Side-chain replacements in a minibinder against a DinB-like protein

The target is a DinB-like domain-containing protein from Bacteroidota.

Target sequence: MEDILIKDRIQQLKDVESTDMWIDENFQKKLSQVDGTTAFERPIAEMHSIAELASHLIEWRREVLSRLKGNPRGLEMSDAANWRTNDDLRQRGWENLLQDFHAIQQDIISFLEGKDDSFLHTVYPHADSSFPHDYNYLVTGLIHHDMYHLGQMGITIKFLKMQHLDI

Starting binder sequence: SIEDVDLTGLDDPERRKEVLRQIVARFSELIQENARQGNMERVHAYIDFAEKTLDNREKLSAEELRAVVNFLRSQ

Every structure and binding effect described here is computed, not measured.

1. Does changing the binder's isoleucine 47 to methionine raise binding? Result: It doesn't; predicted binding falls. In the starting design, which remains the template for further replacements, Ile47 on helix 2 rests against the target's Lys158 and Phe159. The candidate cannot be placed reliably on the target, perhaps because flexible methionine fits less snugly than a branched side chain.

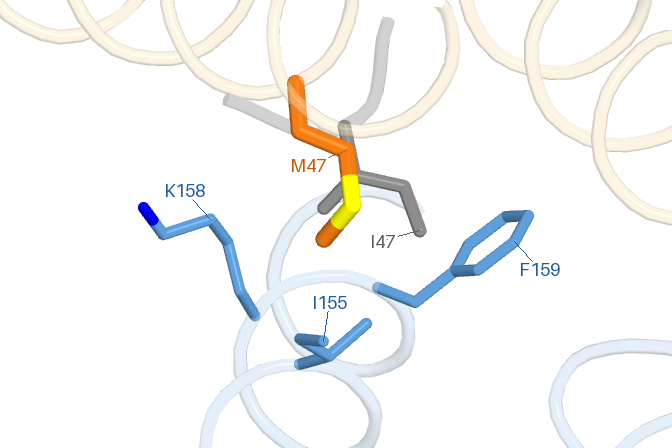
Isoleucine 47 to methionine, with the old side chain gray, the new one orange, and target Ile155, Lys158 and Phe159 blue. Only one of the repeated predictions is pictured each time, with dashes for its possible hydrogen bonds; some don't hold up in repeat predictions, and the text doesn't count them.

2. Does alanine 35 to tyrosine leave binding unchanged? Result: No, predicted binding goes up sharply. On binder helix 1, Ala35 reaches only target Glu46, whereas tyrosine lies across the target's loop residues Ile44, Glu46 and Met47. Binder Arg36 gains packing and a salt bridge with Glu46, although binder Ile47 loses target Phe159. The broad ring probably covers surface that alanine leaves bare. This candidate becomes the template.

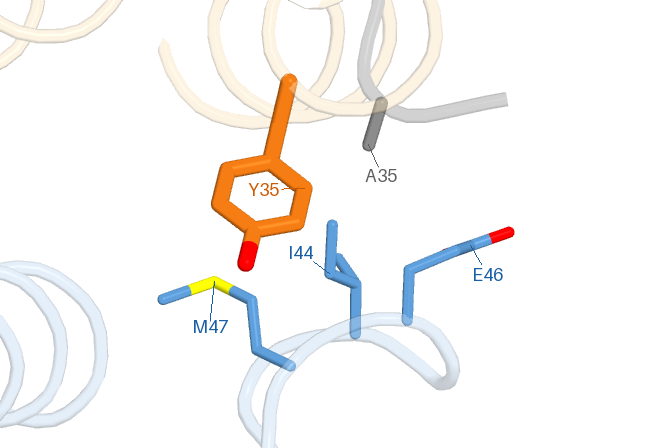
Alanine 35 to tyrosine, beside target Ile44, Glu46 and Met47.

3. What is the expected effect of leucine 54 to methionine? Result: It is expected to diminish binding. Leu54 on binder helix 2 touches target Met162 and Leu165. Methionine trades Met162 for target Ile167, and binder Arg57 loses Leu165, suggesting that leucine's shape seats this end of the helix better.

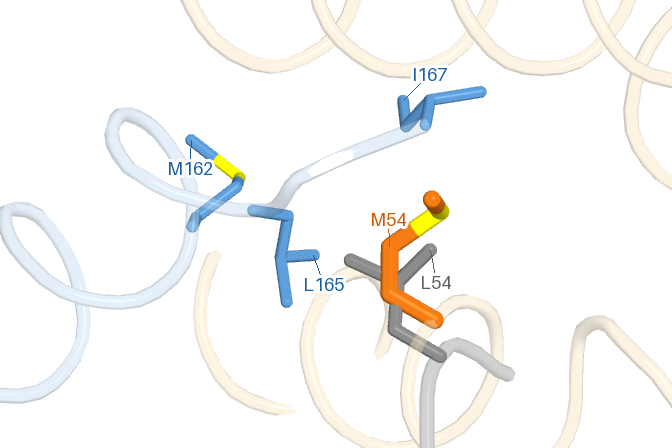
Leucine 54 to methionine, beside target Met162, Leu165 and Ile167.

4. Is isoleucine 47 to aspartate an upgrade or a downgrade for binding? Result: A large predicted downgrade. The template's Ile47 lies against target Ile155 and Lys158, while the candidate has no dependable modelled position. Burying a charge on this greasy patch probably costs more than the nearby lysine can repay.

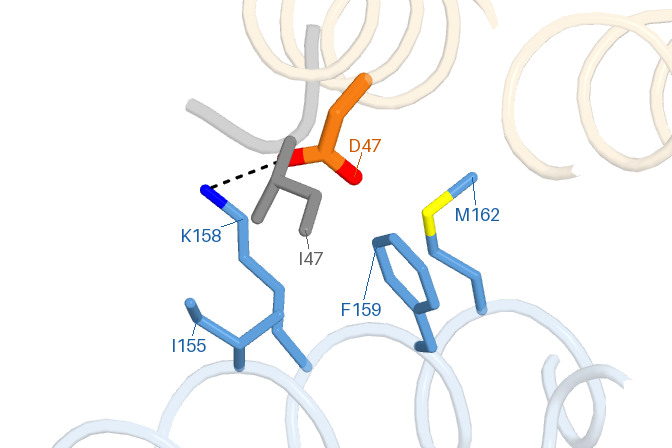
Isoleucine 47 to aspartate, with target Ile155, Lys158, Phe159 and Met162.

5. Does isoleucine 47 to tyrosine raise binding? Result: It doesn't; it greatly lowers predicted binding. Tyrosine keeps target Lys158 but exchanges Ile155 for Met162. Binder Glu51 loses its packing and salt bridge with Lys158, and binder Leu20 loses target Ile167. New contacts, from binder Val24 to Ile167 and from binder Gln32 and Tyr35 to target Phe159, do not compensate. The bulky ring seems to shift the whole binder.

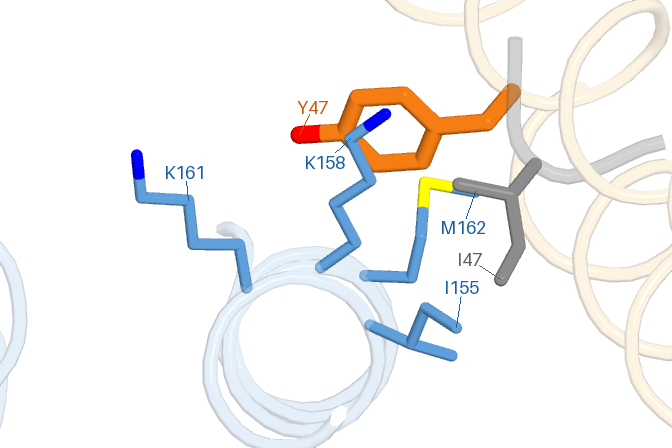
Isoleucine 47 to tyrosine, with target Ile155, Lys158, Lys161 and Met162.

6. Do phenylalanine 27 to methionine, isoleucine 31 to serine and tyrosine 35 to histidine together leave binding unchanged? Result: No, computed binding drops steeply. On the template's helix 1, Phe27 grazes target Met162, Ile31 meets target Phe159 and Met162, and Tyr35 covers the target loop. No trustworthy arrangement emerges for the candidate. Lost hydrophobic surface is a plausible cause, but no single replacement can be blamed.

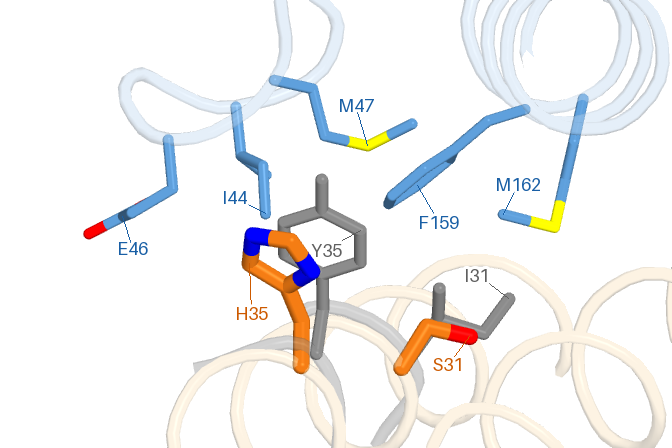
Tyrosine 35 to histidine and isoleucine 31 to serine, overlaid on the template's pose, with target Ile44, Glu46, Met47, Phe159 and Met162.

7. In short, what should serine 28 to lysine do to binding? Result: It is expected to diminish it. Ser28 on binder helix 1 only skims target Phe159 and Met162, whereas lysine settles against Phe159. That added contact does not explain the decline, though a charge may be unwelcome beside these nonpolar residues.

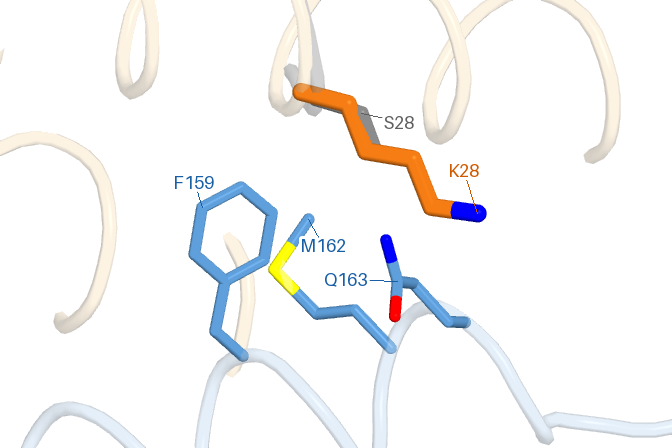
Serine 28 to lysine, near target Phe159, Met162 and Gln163.

8. Is methionine 40 to valine with aspartate 48 to tryptophan an upgrade or a downgrade? Result: A predicted downgrade. On binder helix 2, Met40 brushes target Ile155 and Asp48 brushes target Lys158. Neither new side chain holds a lasting contact, although binder Phe27 closes onto target Met162. Removing a negative charge near the lysine may matter, but the replacements are not separated.

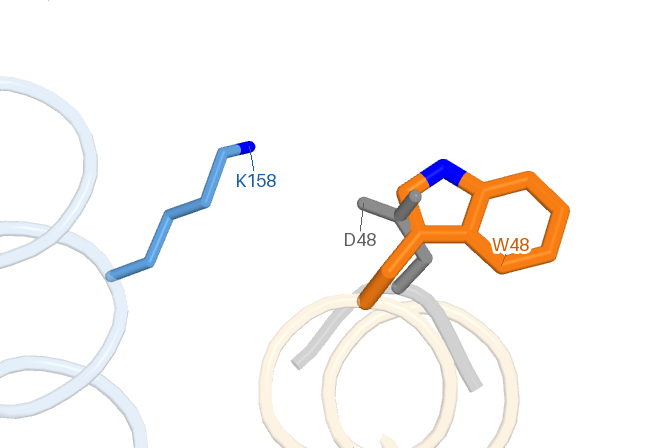
Aspartate 48 to tryptophan, with target Lys158.

9. Does tyrosine 35 to alanine with aspartate 48 to methionine raise binding? Result: It doesn't; modelled binding falls. Alanine keeps target Glu46 but gives up Ile44 and Met47, and binder Arg36 loses its packing and salt bridge with Glu46. Binder Met48 reaches target Ile155, and binder Ile47 picks up target Met47 and Phe159, but these gains apparently fail to replace the ring.

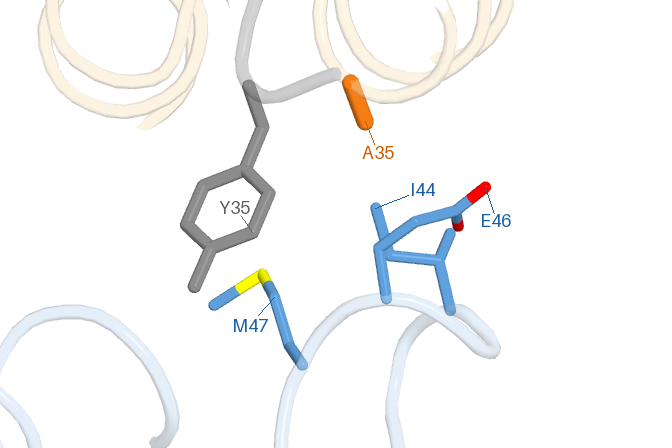
Tyrosine 35 to alanine, beside target Ile44, Glu46 and Met47.

10. Do tyrosine 35 to phenylalanine and leucine 54 to alanine leave binding unchanged? Result: No, predicted binding goes far down. The binder loses a hydroxyl beside the target loop and most of the side chain that meets target Met162 and Leu165. Either loss could matter, and the candidate's placement is too uncertain to reveal new contacts.

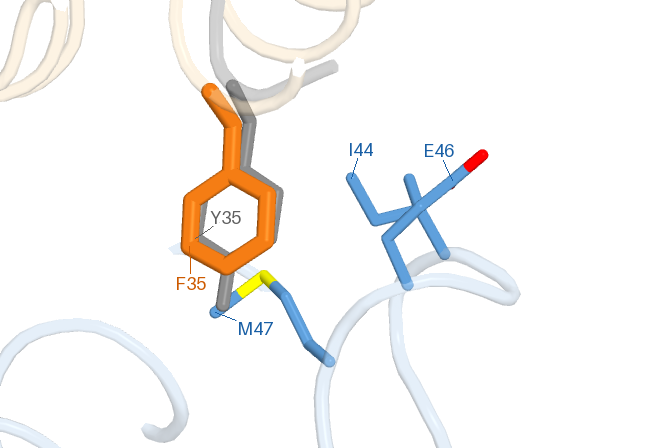
Tyrosine 35 to phenylalanine, with target Ile44, Glu46 and Met47.

11. What effect is expected from valine 24 to methionine? Result: It is expected to diminish binding greatly. Val24 on binder helix 1 lightly touches target Met162 and Ile167. Methionine presses against Ile167, and binder Ile47 regains target Phe159, but binder Leu54 loses Met162 and binder Arg57 loses target Leu165. The longer side chain may wedge the target's tail away from helix 2.

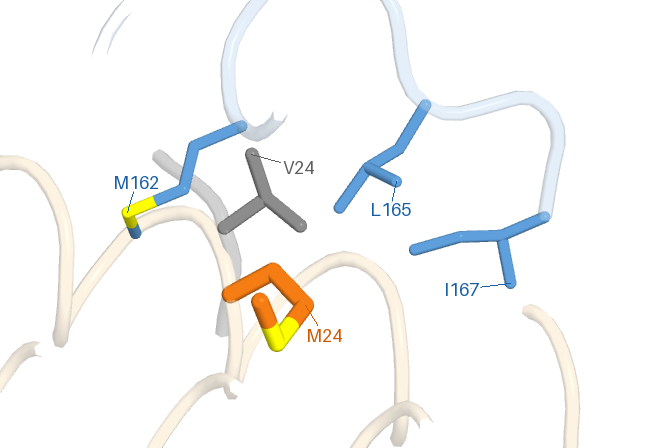
Valine 24 to methionine, near target Met162, Leu165 and Ile167.

12. Is the candidate combining phenylalanine 27 to tryptophan, tyrosine 35 to phenylalanine and aspartate 48 to serine an upgrade or a downgrade? Result: A large computed downgrade. Binder Trp27 makes fuller contact with target Met162, binder Phe35 keeps tyrosine's loop partners, and binder Ser48 loses a faint touch on target Lys158. These modest changes do not explain so large a fall.

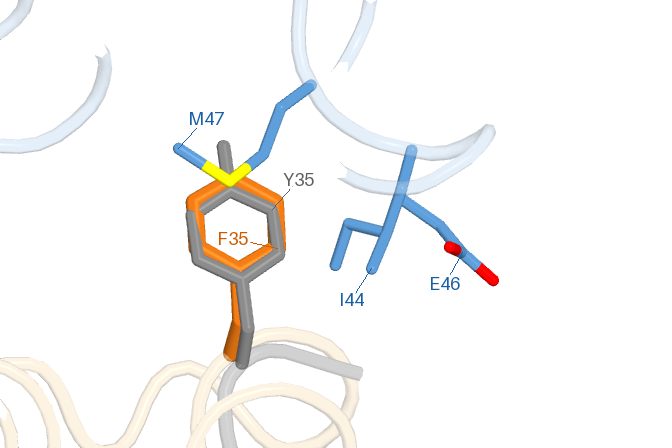
Tyrosine 35 to phenylalanine, beside target Ile44, Glu46 and Met47.

13. Does lysine 17 to isoleucine raise binding? Result: It doesn't; predicted binding is much lower. Lys17 on binder helix 1 lies against Ile167, the last residue of the target chain, and the candidate finds no convincing position. Lysine's reach, or its charge near the chain's end, may be what isoleucine lacks.

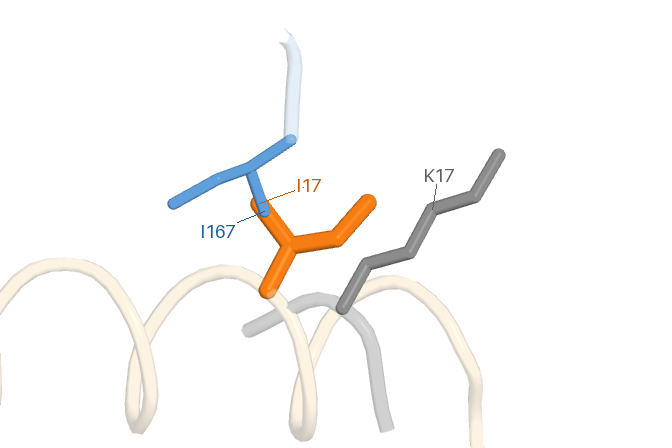
Lysine 17 to isoleucine, with target Ile167.

14. Do isoleucine 31 to valine and isoleucine 47 to leucine leave binding unchanged? Result: No, predicted binding goes up. Binder Leu47 keeps target Ile155 and Lys158 and adds Phe159, while binder Val31 keeps Phe159 and releases target Met162. Binder Leu54 also loses Met162, and binder Glu51 stops packing against Lys158 but retains the salt bridge. Leucine branches farther from the backbone, which may suit the target helix better. This candidate becomes the template.

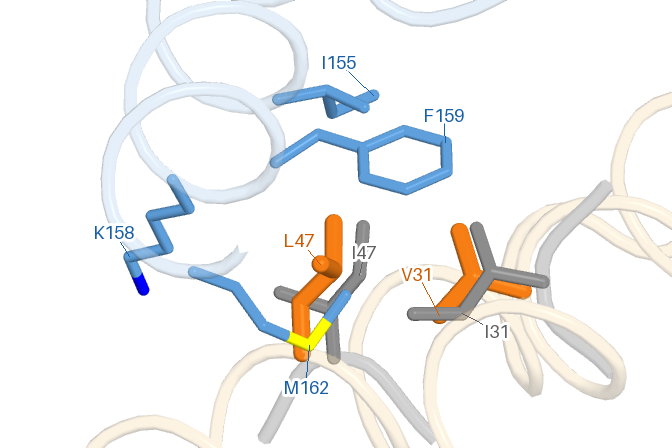
Isoleucine 47 to leucine and isoleucine 31 to valine, with target Ile155, Lys158, Phe159 and Met162.

15. Briefly, what is the expected effect of threonine 8 to serine with valine 31 to isoleucine? Result: Essentially no effect is expected, and the template stays. Binder position 8 sits in a loop, with no stable target contact either way. Binder Ile31 recovers target Met162 without evident benefit, which suggests that Leu47 accounts for the preceding gain.

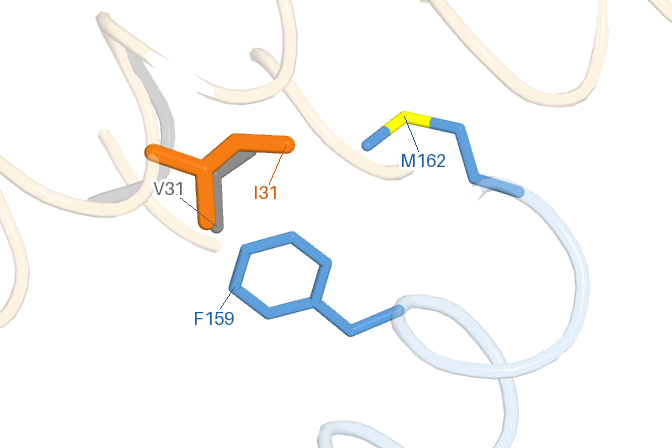
Valine 31 to isoleucine, beside target Phe159 and Met162.

16. Is the combination of glutamine 32 to alanine, histidine 44 to aspartate and valine 68 to isoleucine an upgrade or a downgrade? Result: A predicted upgrade. Binder Ala32 touches target Ile44 just as glutamine does, binder Asp44 gives up histidine's contact with target Ile155, and position 68 on binder helix 3 stays outside the interface. The contacts neither explain the gain nor single out a replacement. All three pass into the new template.

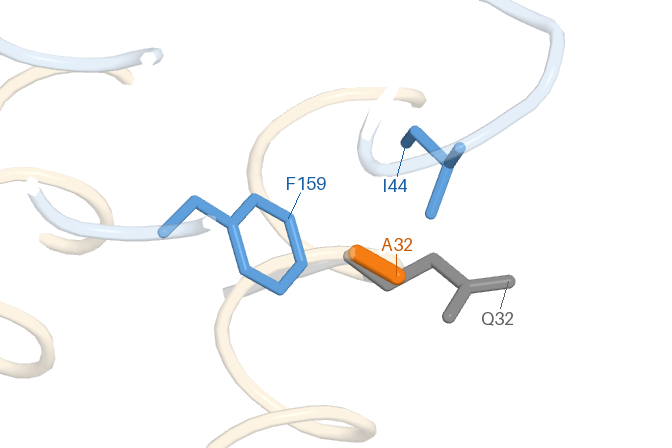
Glutamine 32 to alanine, near target Ile44 and Phe159.

17. Does tyrosine 35 to isoleucine with leucine 47 to glutamine raise binding? Result: It doesn't; computed binding falls heavily, and no reliable complex is modelled. The binder loses its ring over the target loop and puts a polar amide where leucine meets target Ile155, Lys158 and Phe159. Both patches plausibly suffer, in unknown shares.

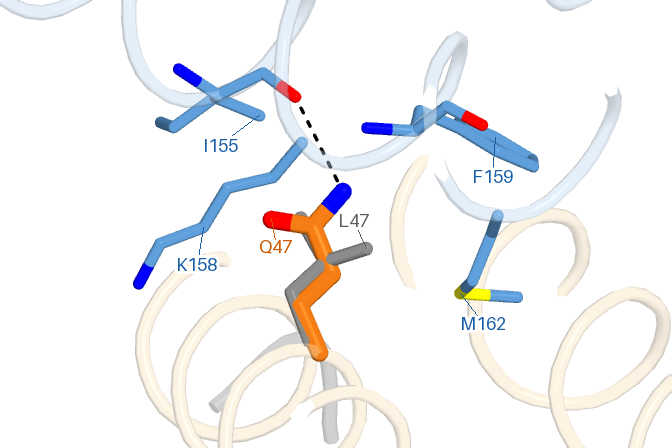
Leucine 47 to glutamine, with target Ile155, Lys158, Phe159 and Met162.

18. Do valine 31 to methionine, alanine 32 to glutamate and glutamate 51 to aspartate leave binding unchanged? Result: No, predicted binding goes down sharply. Binder helix 1 gains contacts: Met31 with target Met162, Glu32 and Tyr35 with target Phe159, and Val24 with target Leu165 and Ile167. On binder helix 2, Asp51 keeps the salt bridge to target Lys158, but Leu47 loses target Ile155 and Phe159, and Arg57 loses target Leu165. Added bulk on one helix may lift the other away.

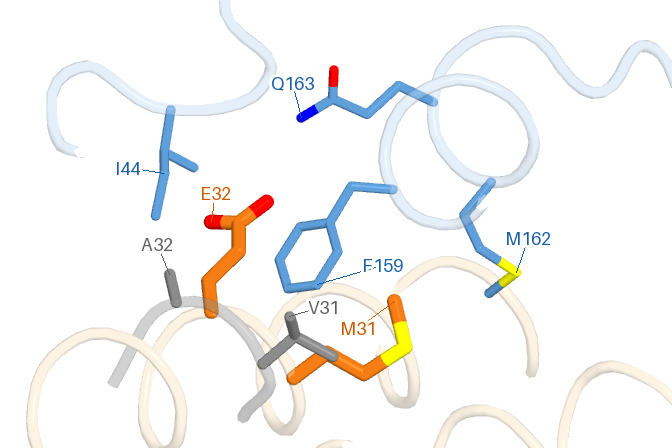
Alanine 32 to glutamate and valine 31 to methionine, with target Ile44, Phe159, Met162 and Gln163.

The best design overall is candidate 16, predicted to bind far better than the start. It carries Val31, Ala32, Tyr35, Asp44, Leu47 and Ile68.

Final binder sequence: SIEDVDLTGLDDPERRKEVLRQIVARFSELVAENYRQGNMERVDAYLDFAEKTLDNREKLSAEELRAIVNFLRSQ

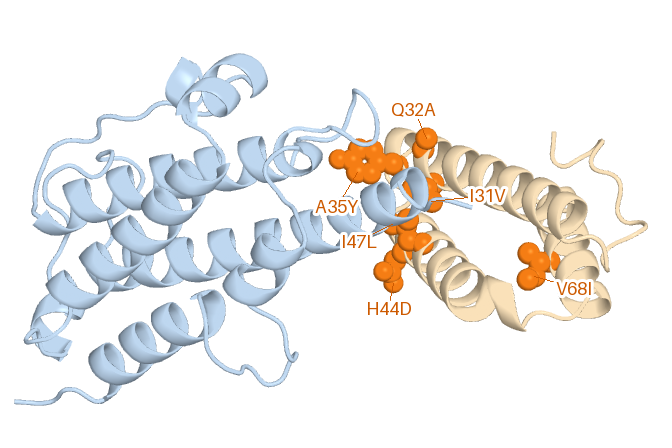
The final complex, with the target pale blue, the binder pale orange, and side chains that differ from the start as orange spheres.

For this target, the predictions favor tyrosine at binder position 35, spread over the target's Ile44, Glu46 and Met47, and a branched hydrophobic side chain at binder position 47, preferably leucine, against target Ile155, Lys158 and Phe159. Valine or isoleucine serves at binder position 31, beside Phe159. Salt bridges flank this core in the final model, from binder Arg36 to target Glu46 and from binder Asp48 and Glu51 to target Lys158. Toward the target's tail, binder Phe27 meets target Met162, binder Leu54 and Arg57 meet target Leu165, and binder Lys17, Leu20 and Arg21 surround target Ile167.

Within the binder, the predictions disfavor methionine, aspartate or tyrosine at 47, methionine at 24 or 54, lysine at 28 and isoleucine at 17. They appear to reward a fit that keeps both helices seated, since larger side chains that gain a contact in one place often cost contacts elsewhere.